Engineer: The target is the flagellar assembly factor FliW from Bacillota: MKLSTRDFGVVEVEESEIVTFTGPIFGFESYRRFVFLYQEDVSEHFIWLQSVENPDLCFILVQPSLVMEPYEPQLPAEAQELLGDGVYMCWLLVSIREPFDRSTVNLKSPVVVNPALHRAAQFILDADLPLRHPLFREEESAC
The starting nanobody, numbered sequentially along its chain, is: DVQLQASGGGSVQAGGSLRLSCVASQNISSFLAMGWYRQVPGSQRERVALILGGRPLYAGSVEGRFTISRDNAKNSIYLQMNNLKPEDSAVYYCRAWDVRSYWGQGTQVTVSS

Computed backbone of the complex, before any changes:
């Protein structure tokens, strides 16, 4: 299928690639169907979560190991009901801020994906983790 | 360690054009974002343009005149600068982000009346 997007133009995705959020992204509860997009111009450690329903709705996700190592969340009891059995992947939502250097990542509320069942949910962890952790470390000069 | 090499600066009369290039020492597809900053002596560096994923963002003072682009095959980003004005004179720096940020060496742009 062809999908119209604000940021990437028209992208072609397979219906089988659509991920269903059985537990919603908080604040966006009416949007339940998304696809993961890799841009050839970005790291495999950052991915885009594009709504199939709203061309203007796209989240940036980061692999937790880039911002906090170790990151070993204890998921709530409902996780198995929402996501099913299998191996889960955790991703962290990025908030782009102004100035860009002040962008943050949400360590307390990961997006958790069961890739085998194409299900995902956002969970609020019962852990003392920050909602607004810095995405970027101290600057380093090139050369 | 990431190295960024900016080039393409020079002198041009107002209304003219220049194209800046920035070559990275590693695959630019590994960066969340890349961009261009500029600095006049005595001032802080200011953002000129940024590519975040596939989306360009511009400072208001350059919007409509400057275009940022990337070429993954050449590990490069570019800044096409059209309708240049004397206030565009500065040292231009490229910058890249993964979970750290990296600065390139600058290239001088001088726009005369």
């Amino acid at each position: 299928m062809k999908l119209s997007t604000r940021d990437f133009g028209v992208v072609e995705v397979e219906e089988s690639e659509i991920v269903t959020f059985t537990g919603p992204i908080f604040g966006f509860e009416s949007y339940r169907r998304f696809v993961f997009l890799y841009q050839e111009d970005v790291s495999e450690h950052f991915i885009w979560l594009q709504s199939v329903e709203n061309p203007d709705l796209c989240f940036i996700l980061v692999q937790p190991s880039l911002v906090m190592e170790p990151y070993e969340p204890q998921l709530p009891a409902e996780a198995q009901e929402l996501l099913g059995d299998g191996v889960y992947m955790c991703w962290l939502l990025v908030s782009i801020r102004e100035p860009f250097d002040r962008s943050t990542v949400n360590l307390k509320s990961p997006v958790v994906v069961n890739p085998a069942l194409h299900r995902a949910a956002q969970f609020i962890l019962d852990a003392d983790l920050p909602l607004r952790h810095p995405l970027f470390r101290e600057e380093e000069s090139a050369c | 360690d990431v190295q960024l090499q900016a080039s393409g600066g020079g002198s041009v009369q107002a209304g003219g054009s220049l194209r800046l290039s920035c070559v990275a020492s590693q695959n630019i597809s590994s960066f969340l974002a890349m961009g261009w900053y500029r600095q006049v002596p005595g001032s802080q560096r200011e953002r000129v343009a940024l590519i975040l994923g596939g989306r360009p963002l511009y400072a208001g003072s350059v919007e409509g005149r400057f275009t940022i682009s990337r070429d993954n095959a050449k590990n490069s980003i570019y800044l096409q600068m059209n309708n240049l004005k004397p206030e565009d004179s500065a040292v231009y720096y490229c910058r890249a982000w993964d979970v750290r940020s990296y600065w390139g060496q600058g290239t001088q742009v001088t726009v005369s009346s």

Analyst: Every structure and outcome here is a computed prediction, and none has been measured.

Engineer: What does R95F/D98R do?

Analyst: Computed binding goes down sharply, and no reliable pose emerges. In CDR3, Arg95 forms salt bridges with the target's Asp101 and Glu139, which phenylalanine cannot make. That is a plausible cause, though the charge reversal at Asp98, which only grazes target Phe46 and Phe136, may contribute.

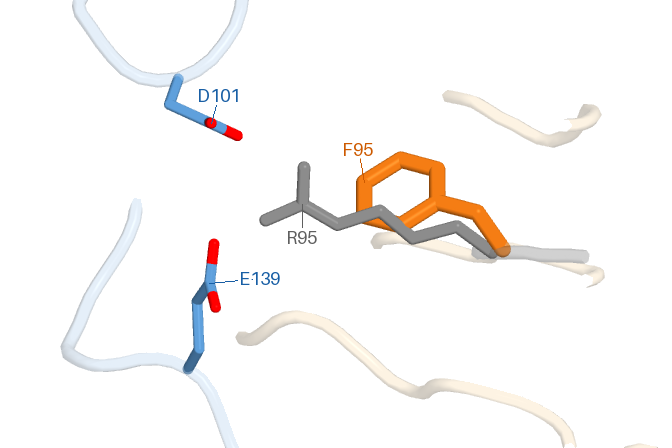
R95F on the earlier pose beside target Asp101 and Glu139, with the old side chain gray, the new one orange and target residues blue. Here and below, any dashes link polar atoms that lie close in one sampled model; only those that persist from model to model count as bonds in the text.

Engineer: How about S29W/F31R in CDR1?

Analyst: This is expected to be a much weaker binder, with no settled placement. Ser29 rests on target Asp41 and makes backbone hydrogen bonds with Val42 and Ser43, while Phe31 only brushes that stretch. A bulky tryptophan might disturb so close an approach.

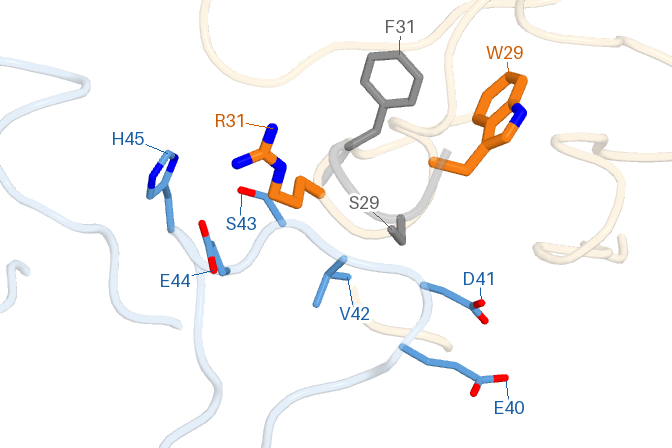
S29W/F31R overlaid on the earlier pose, near target Asp41, Val42 and Ser43.

Engineer: And F31V/L52Y?

Analyst: The modelled interaction gets far weaker, leaving the pose uncertain. Leu52 in CDR2 sits against the target's hydrophobic Ile60, Ile96 and Phe100. Tyrosine may be too large there, although shrinking Phe31 could also unsettle CDR1.

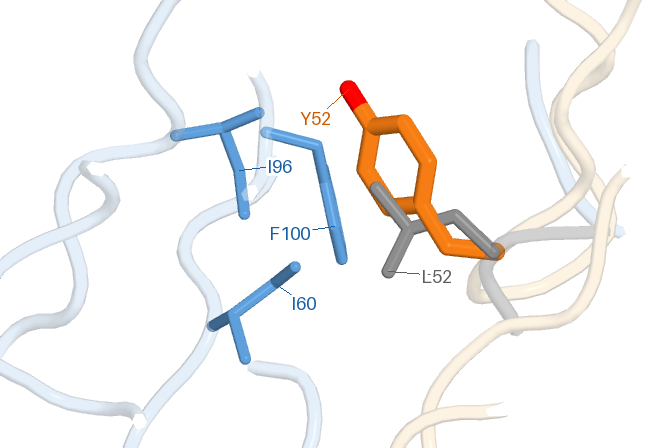
L52Y with target Ile60, Ile96 and Phe100.

Engineer: What happens with L52W/R55K?

Analyst: Computed binding falls steeply, without a dependable pose. Tryptophan puts another large ring where leucine fits, again suggesting limited room. Lysine keeps the charge of Arg55, which lies against target Asp7 and near the like-charged Arg6, but changes its reach. Either mutation could matter.

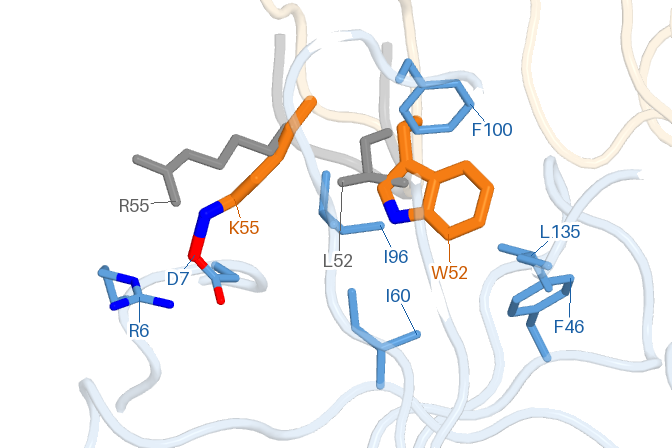
L52W/R55K among target Arg6, Asp7, Ile60, Ile96 and Phe100.

Engineer: What about F31L/L32V?

Analyst: A far weaker binder is expected, and its position is unresolved. Leu32 in CDR1 nestles among target Phe46, Trp48, Phe100 and Phe136. Valine is also hydrophobic, but may be too short to fill that aromatic cluster. The accompanying loss of Phe31 clouds the attribution.

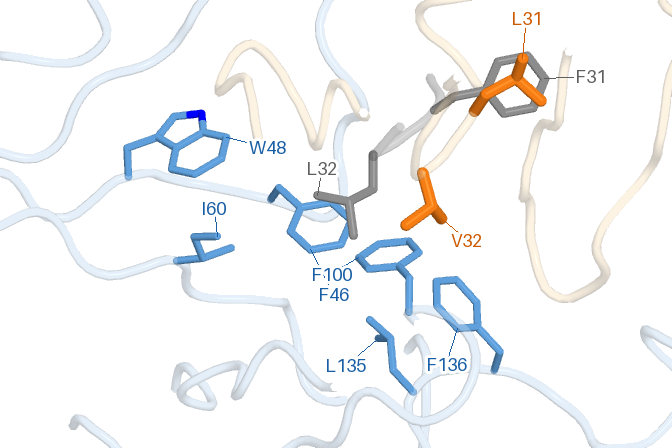
F31L/L32V with target Phe46, Trp48, Phe100 and Phe136.

Engineer: How does G54Q/W97Y fare?

Analyst: Computed binding goes up, making this the best design so far, and both mutations carry forward. In CDR3, Tyr97 keeps the tryptophan's packing on target Phe100 and Phe136 and its hydrogen bond to Asp101, and now also packs against that aspartate. In CDR2, Gln54 skims target Asp7 and Phe8, as glycine does, plus Gln39. Tyrosine may fit this partly aromatic, partly acidic site better, but its share is not isolated.

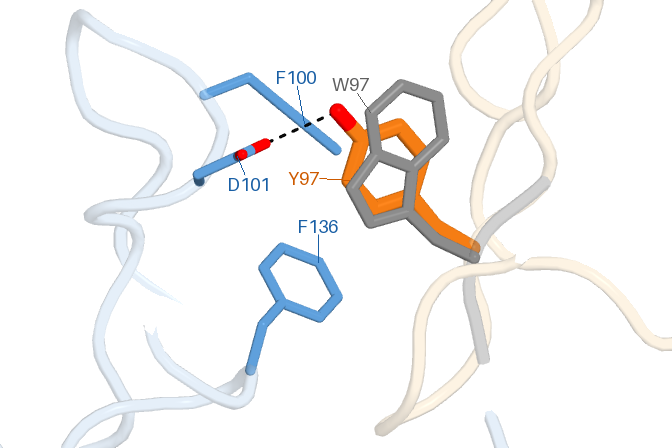
W97Y with target Phe100, Asp101 and Phe136.

Engineer: On that background, what does L32N/Y97L give?

Analyst: The modelled interaction weakens greatly, and no trustworthy pose remains. Asparagine brings a polar amide to the aromatic cluster around Leu32. Leucine at 97 has neither a ring to lay against target Phe100 and Phe136 nor a donor for Asp101. Both are plausible costs.

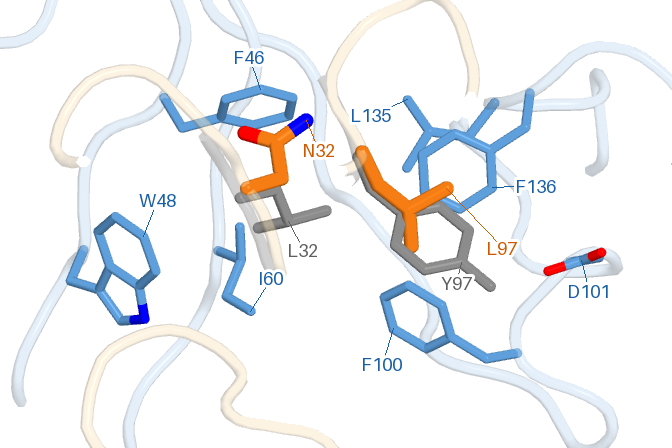
L32N/Y97L overlaid on the earlier pose, with target Phe46, Trp48, Phe100, Asp101 and Phe136.

Engineer: And F31K/D98K?

Analyst: Computed binding drops a long way, with no clear placement. The contacts don't explain it, since Phe31 now has no consistent target partner and Asp98 only grazes target Phe46 and Phe136. These residues may help shape their own loops.

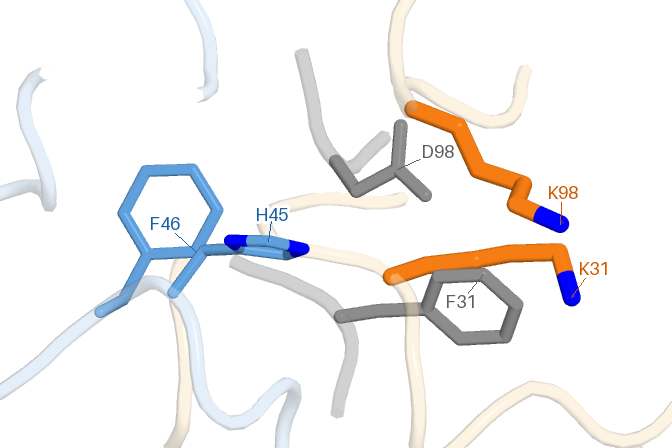
F31K/D98K near target His45 and Phe46.

Engineer: What comes of R55H/Y97H?

Analyst: This mutant is expected to bind much more weakly than the best design so far, and its pose is doubtful. Histidine at 55 is shorter than arginine and mostly neutral, probably a poorer partner for target Asp7. At 97, its smaller ring may not span target Phe100, Phe136 and Asp101 as tyrosine does.

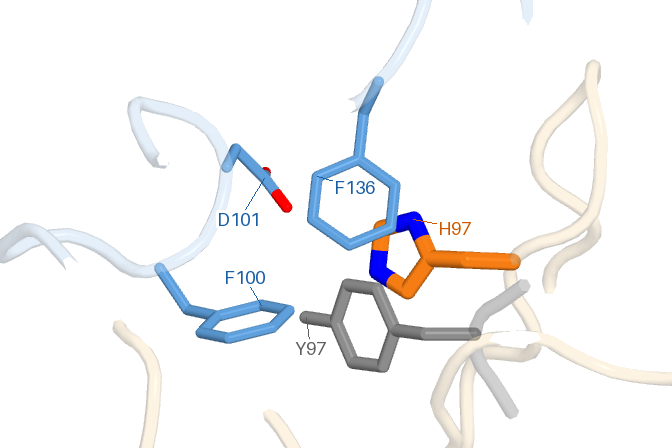
Y97H beside target Phe100, Asp101 and Phe136.

Engineer: What about S30R/S101R?

Analyst: The modelled interaction gets stronger, so this becomes the best design so far and both arginines stay. In CDR3, Ser101 has no lasting target contact. Arg101 forms a salt bridge with the target's Asp101, packs against Phe136 and Glu139, and hydrogen bonds to the backbone of Arg137. In CDR1, position 30 merely trades light contact with target His45 and Phe46 for light contact with Asp41 and Val42. A long cation reaching an acidic patch makes Arg101 the likelier contributor, though the mutations come together.

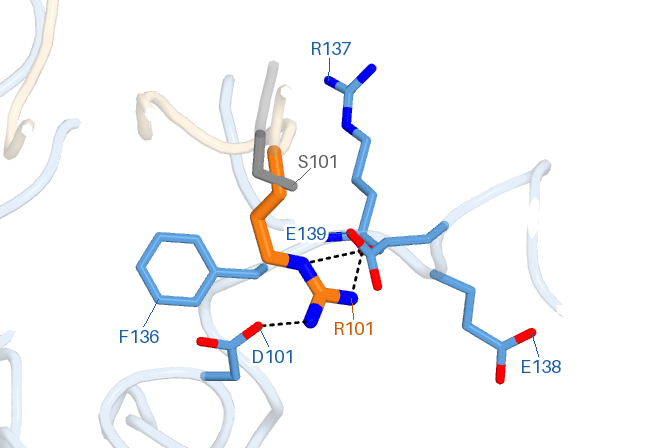
S101R with target Asp101, Phe136, Arg137 and Glu139.

Engineer: From there, what does Q54A/R101N do?

Analyst: Computed binding goes down. Gln54 now lies against target Phe8, and alanine keeps that contact. Asn101 still touches target Phe136 but loses the salt bridge, the backbone hydrogen bond and the packing on Glu139. This suggests that arginine's length and charge matter, although Q54A may play a part.

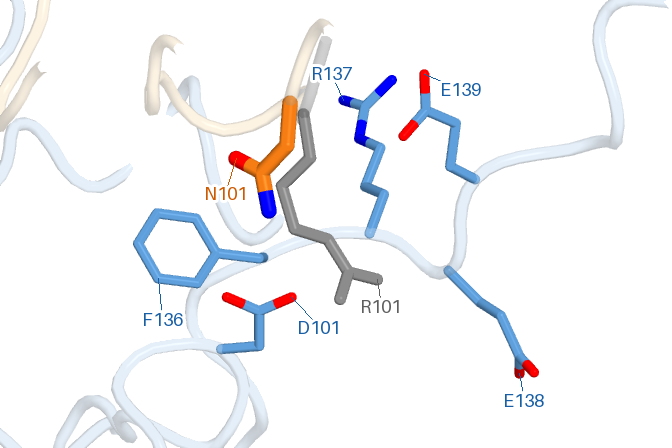
R101N with target Asp101, Phe136, Arg137 and Glu139.

Engineer: And R55Y/Y97G?

Analyst: Expect a much weaker binder, lacking a credible pose. In the best design so far, Arg55 has a salt bridge with target Asp7, which tyrosine cannot form. Glycine at 97 removes the side chain that joins target Phe100, Phe136 and Asp101, and probably loosens CDR3 too.

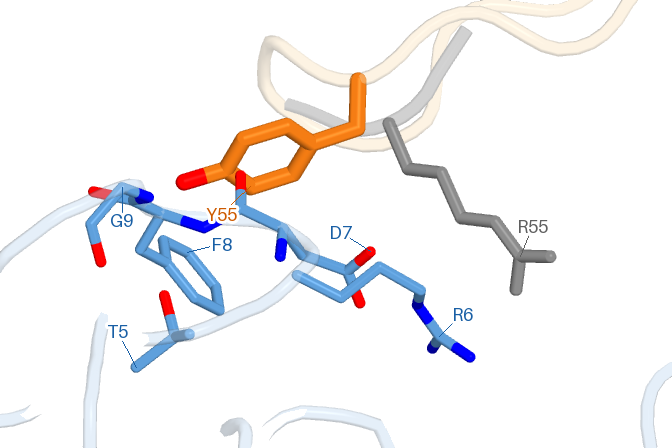
R55Y overlaid on the earlier pose, near target Arg6, Asp7 and Phe8.

Engineer: How does F31N/V99M turn out?

Analyst: The modelled interaction gets much weaker, and the placement is unreliable. Val99 in CDR3 touches target Leu66 and makes a backbone hydrogen bond with Arg137. Branched valine favors an extended backbone, so methionine might hold that pairing less well. Phe31 only brushes target Val42, yet every mutant replacing it fares badly, always alongside another mutation.

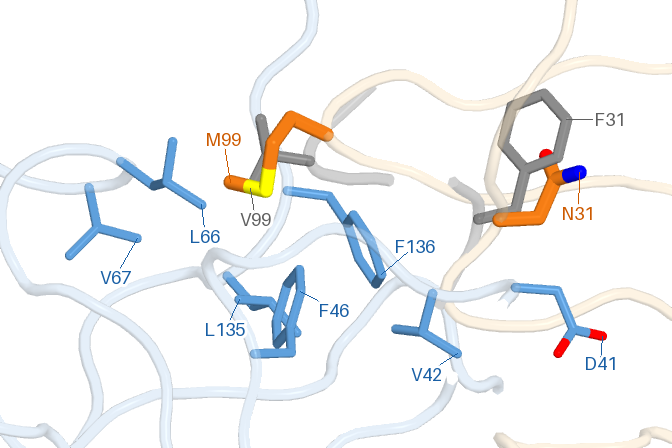
F31N/V99M with target Val42, Phe46, Leu66 and Phe136.

Engineer: What happens with S29H/L50K?

Analyst: Computed binding goes down heavily, with no convincing pose. Ser29 now hydrogen bonds to target Asp41, and histidine may be too bulky to stand in. Leu50 in CDR2 leans on target Phe100, where lysine would bring a charge to a hydrophobic contact.

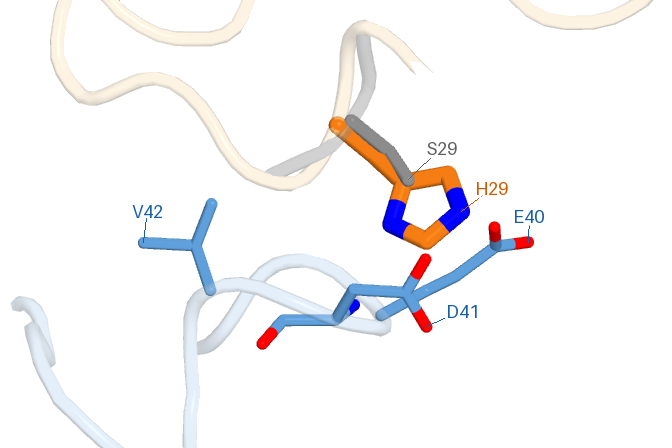
S29H overlaid on the earlier pose, beside target Glu40, Asp41 and Val42.

Engineer: And L50A/D98F?

Analyst: It is expected to be a far weaker binder, with an ill-defined pose. Alanine probably cannot reach target Phe100 as Leu50 does. Asp98 has only a glancing contact with target Phe136, and a ring in its place might crowd or reshape CDR3.

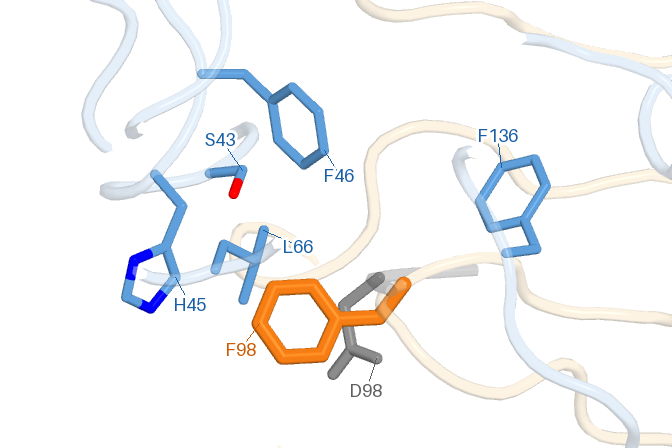
D98F near target Phe46, Leu66 and Phe136.

Engineer: What does R55E/R95M give?

Analyst: The modelled interaction weakens sharply, and the pose is left in doubt. Glu55 could attract target Arg6, but it puts a negative charge by Asp7, the arginine's salt-bridge partner. Neutral Met95 cannot form salt bridges with target Asp101 and Glu139. Losing either charge pairing could be costly.

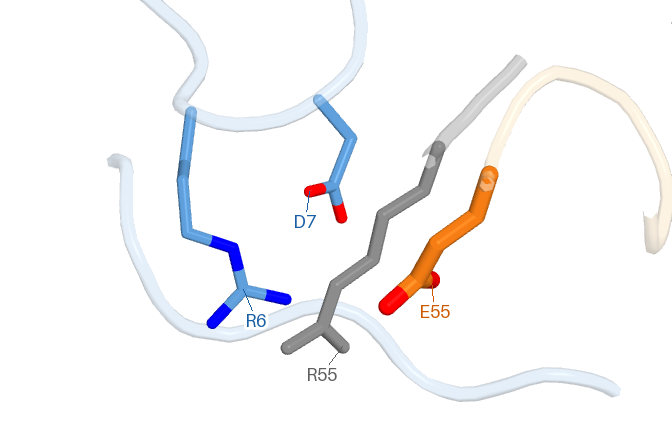
R55E beside target Arg6 and Asp7.

Engineer: Which design is best overall?

Analyst: The one carrying S30R/G54Q/W97Y/S101R, which is expected to be a much stronger binder than the start and has a confidently modelled interface: DVQLQASGGGSVQAGGSLRLSCVASQNISRFLAMGWYRQVPGSQRERVALILGQRPLYAGSVEGRFTISRDNAKNSIYLQMNNLKPEDSAVYYCRAYDVRRYWGQGTQVTVSS

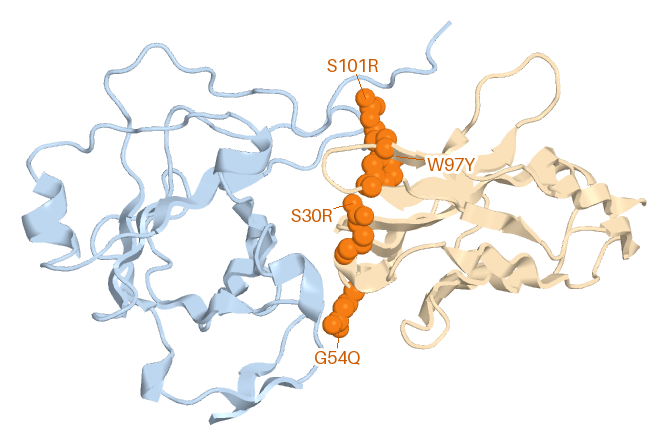
The whole final complex, with the target pale blue, the binder pale orange and the side chains that differ from the start as orange spheres.

Engineer: So what does FliW want from a binder?

Analyst: The predictions favor a hydrophobic core bordered by arginines. The binder's Leu32 meets target Phe46, Trp48 and Phe136, while its Ala33, Leu50 and Leu52 gather on target Phe100, with Leu52 also reaching Ile60 and Ile96. Position 97 suits a ring that can donate a hydrogen bond to target Asp101, with tyrosine in the best design. Binder Val99 holds onto target Leu66 and the Arg137 backbone.

Around that core, the binder's Arg95 and Arg101 converge on target Asp101, as does a hydrogen bond from framework Tyr37, and Arg95 also pairs with target Glu139. Binder Arg55 pairs with target Asp7, framework Arg47 with target Glu98, and small, polar Ser29 with target Asp41.

The predictions disfavor large rings at binder positions 29 and 52, shorter or polar replacements for the core leucines, and replacing Arg55, Arg95 or Arg101. They also suggest leaving the binder's Phe31 and Asp98 alone, despite their faint contacts. Since every mutant pairs its mutations, each preference for a single position remains an inference.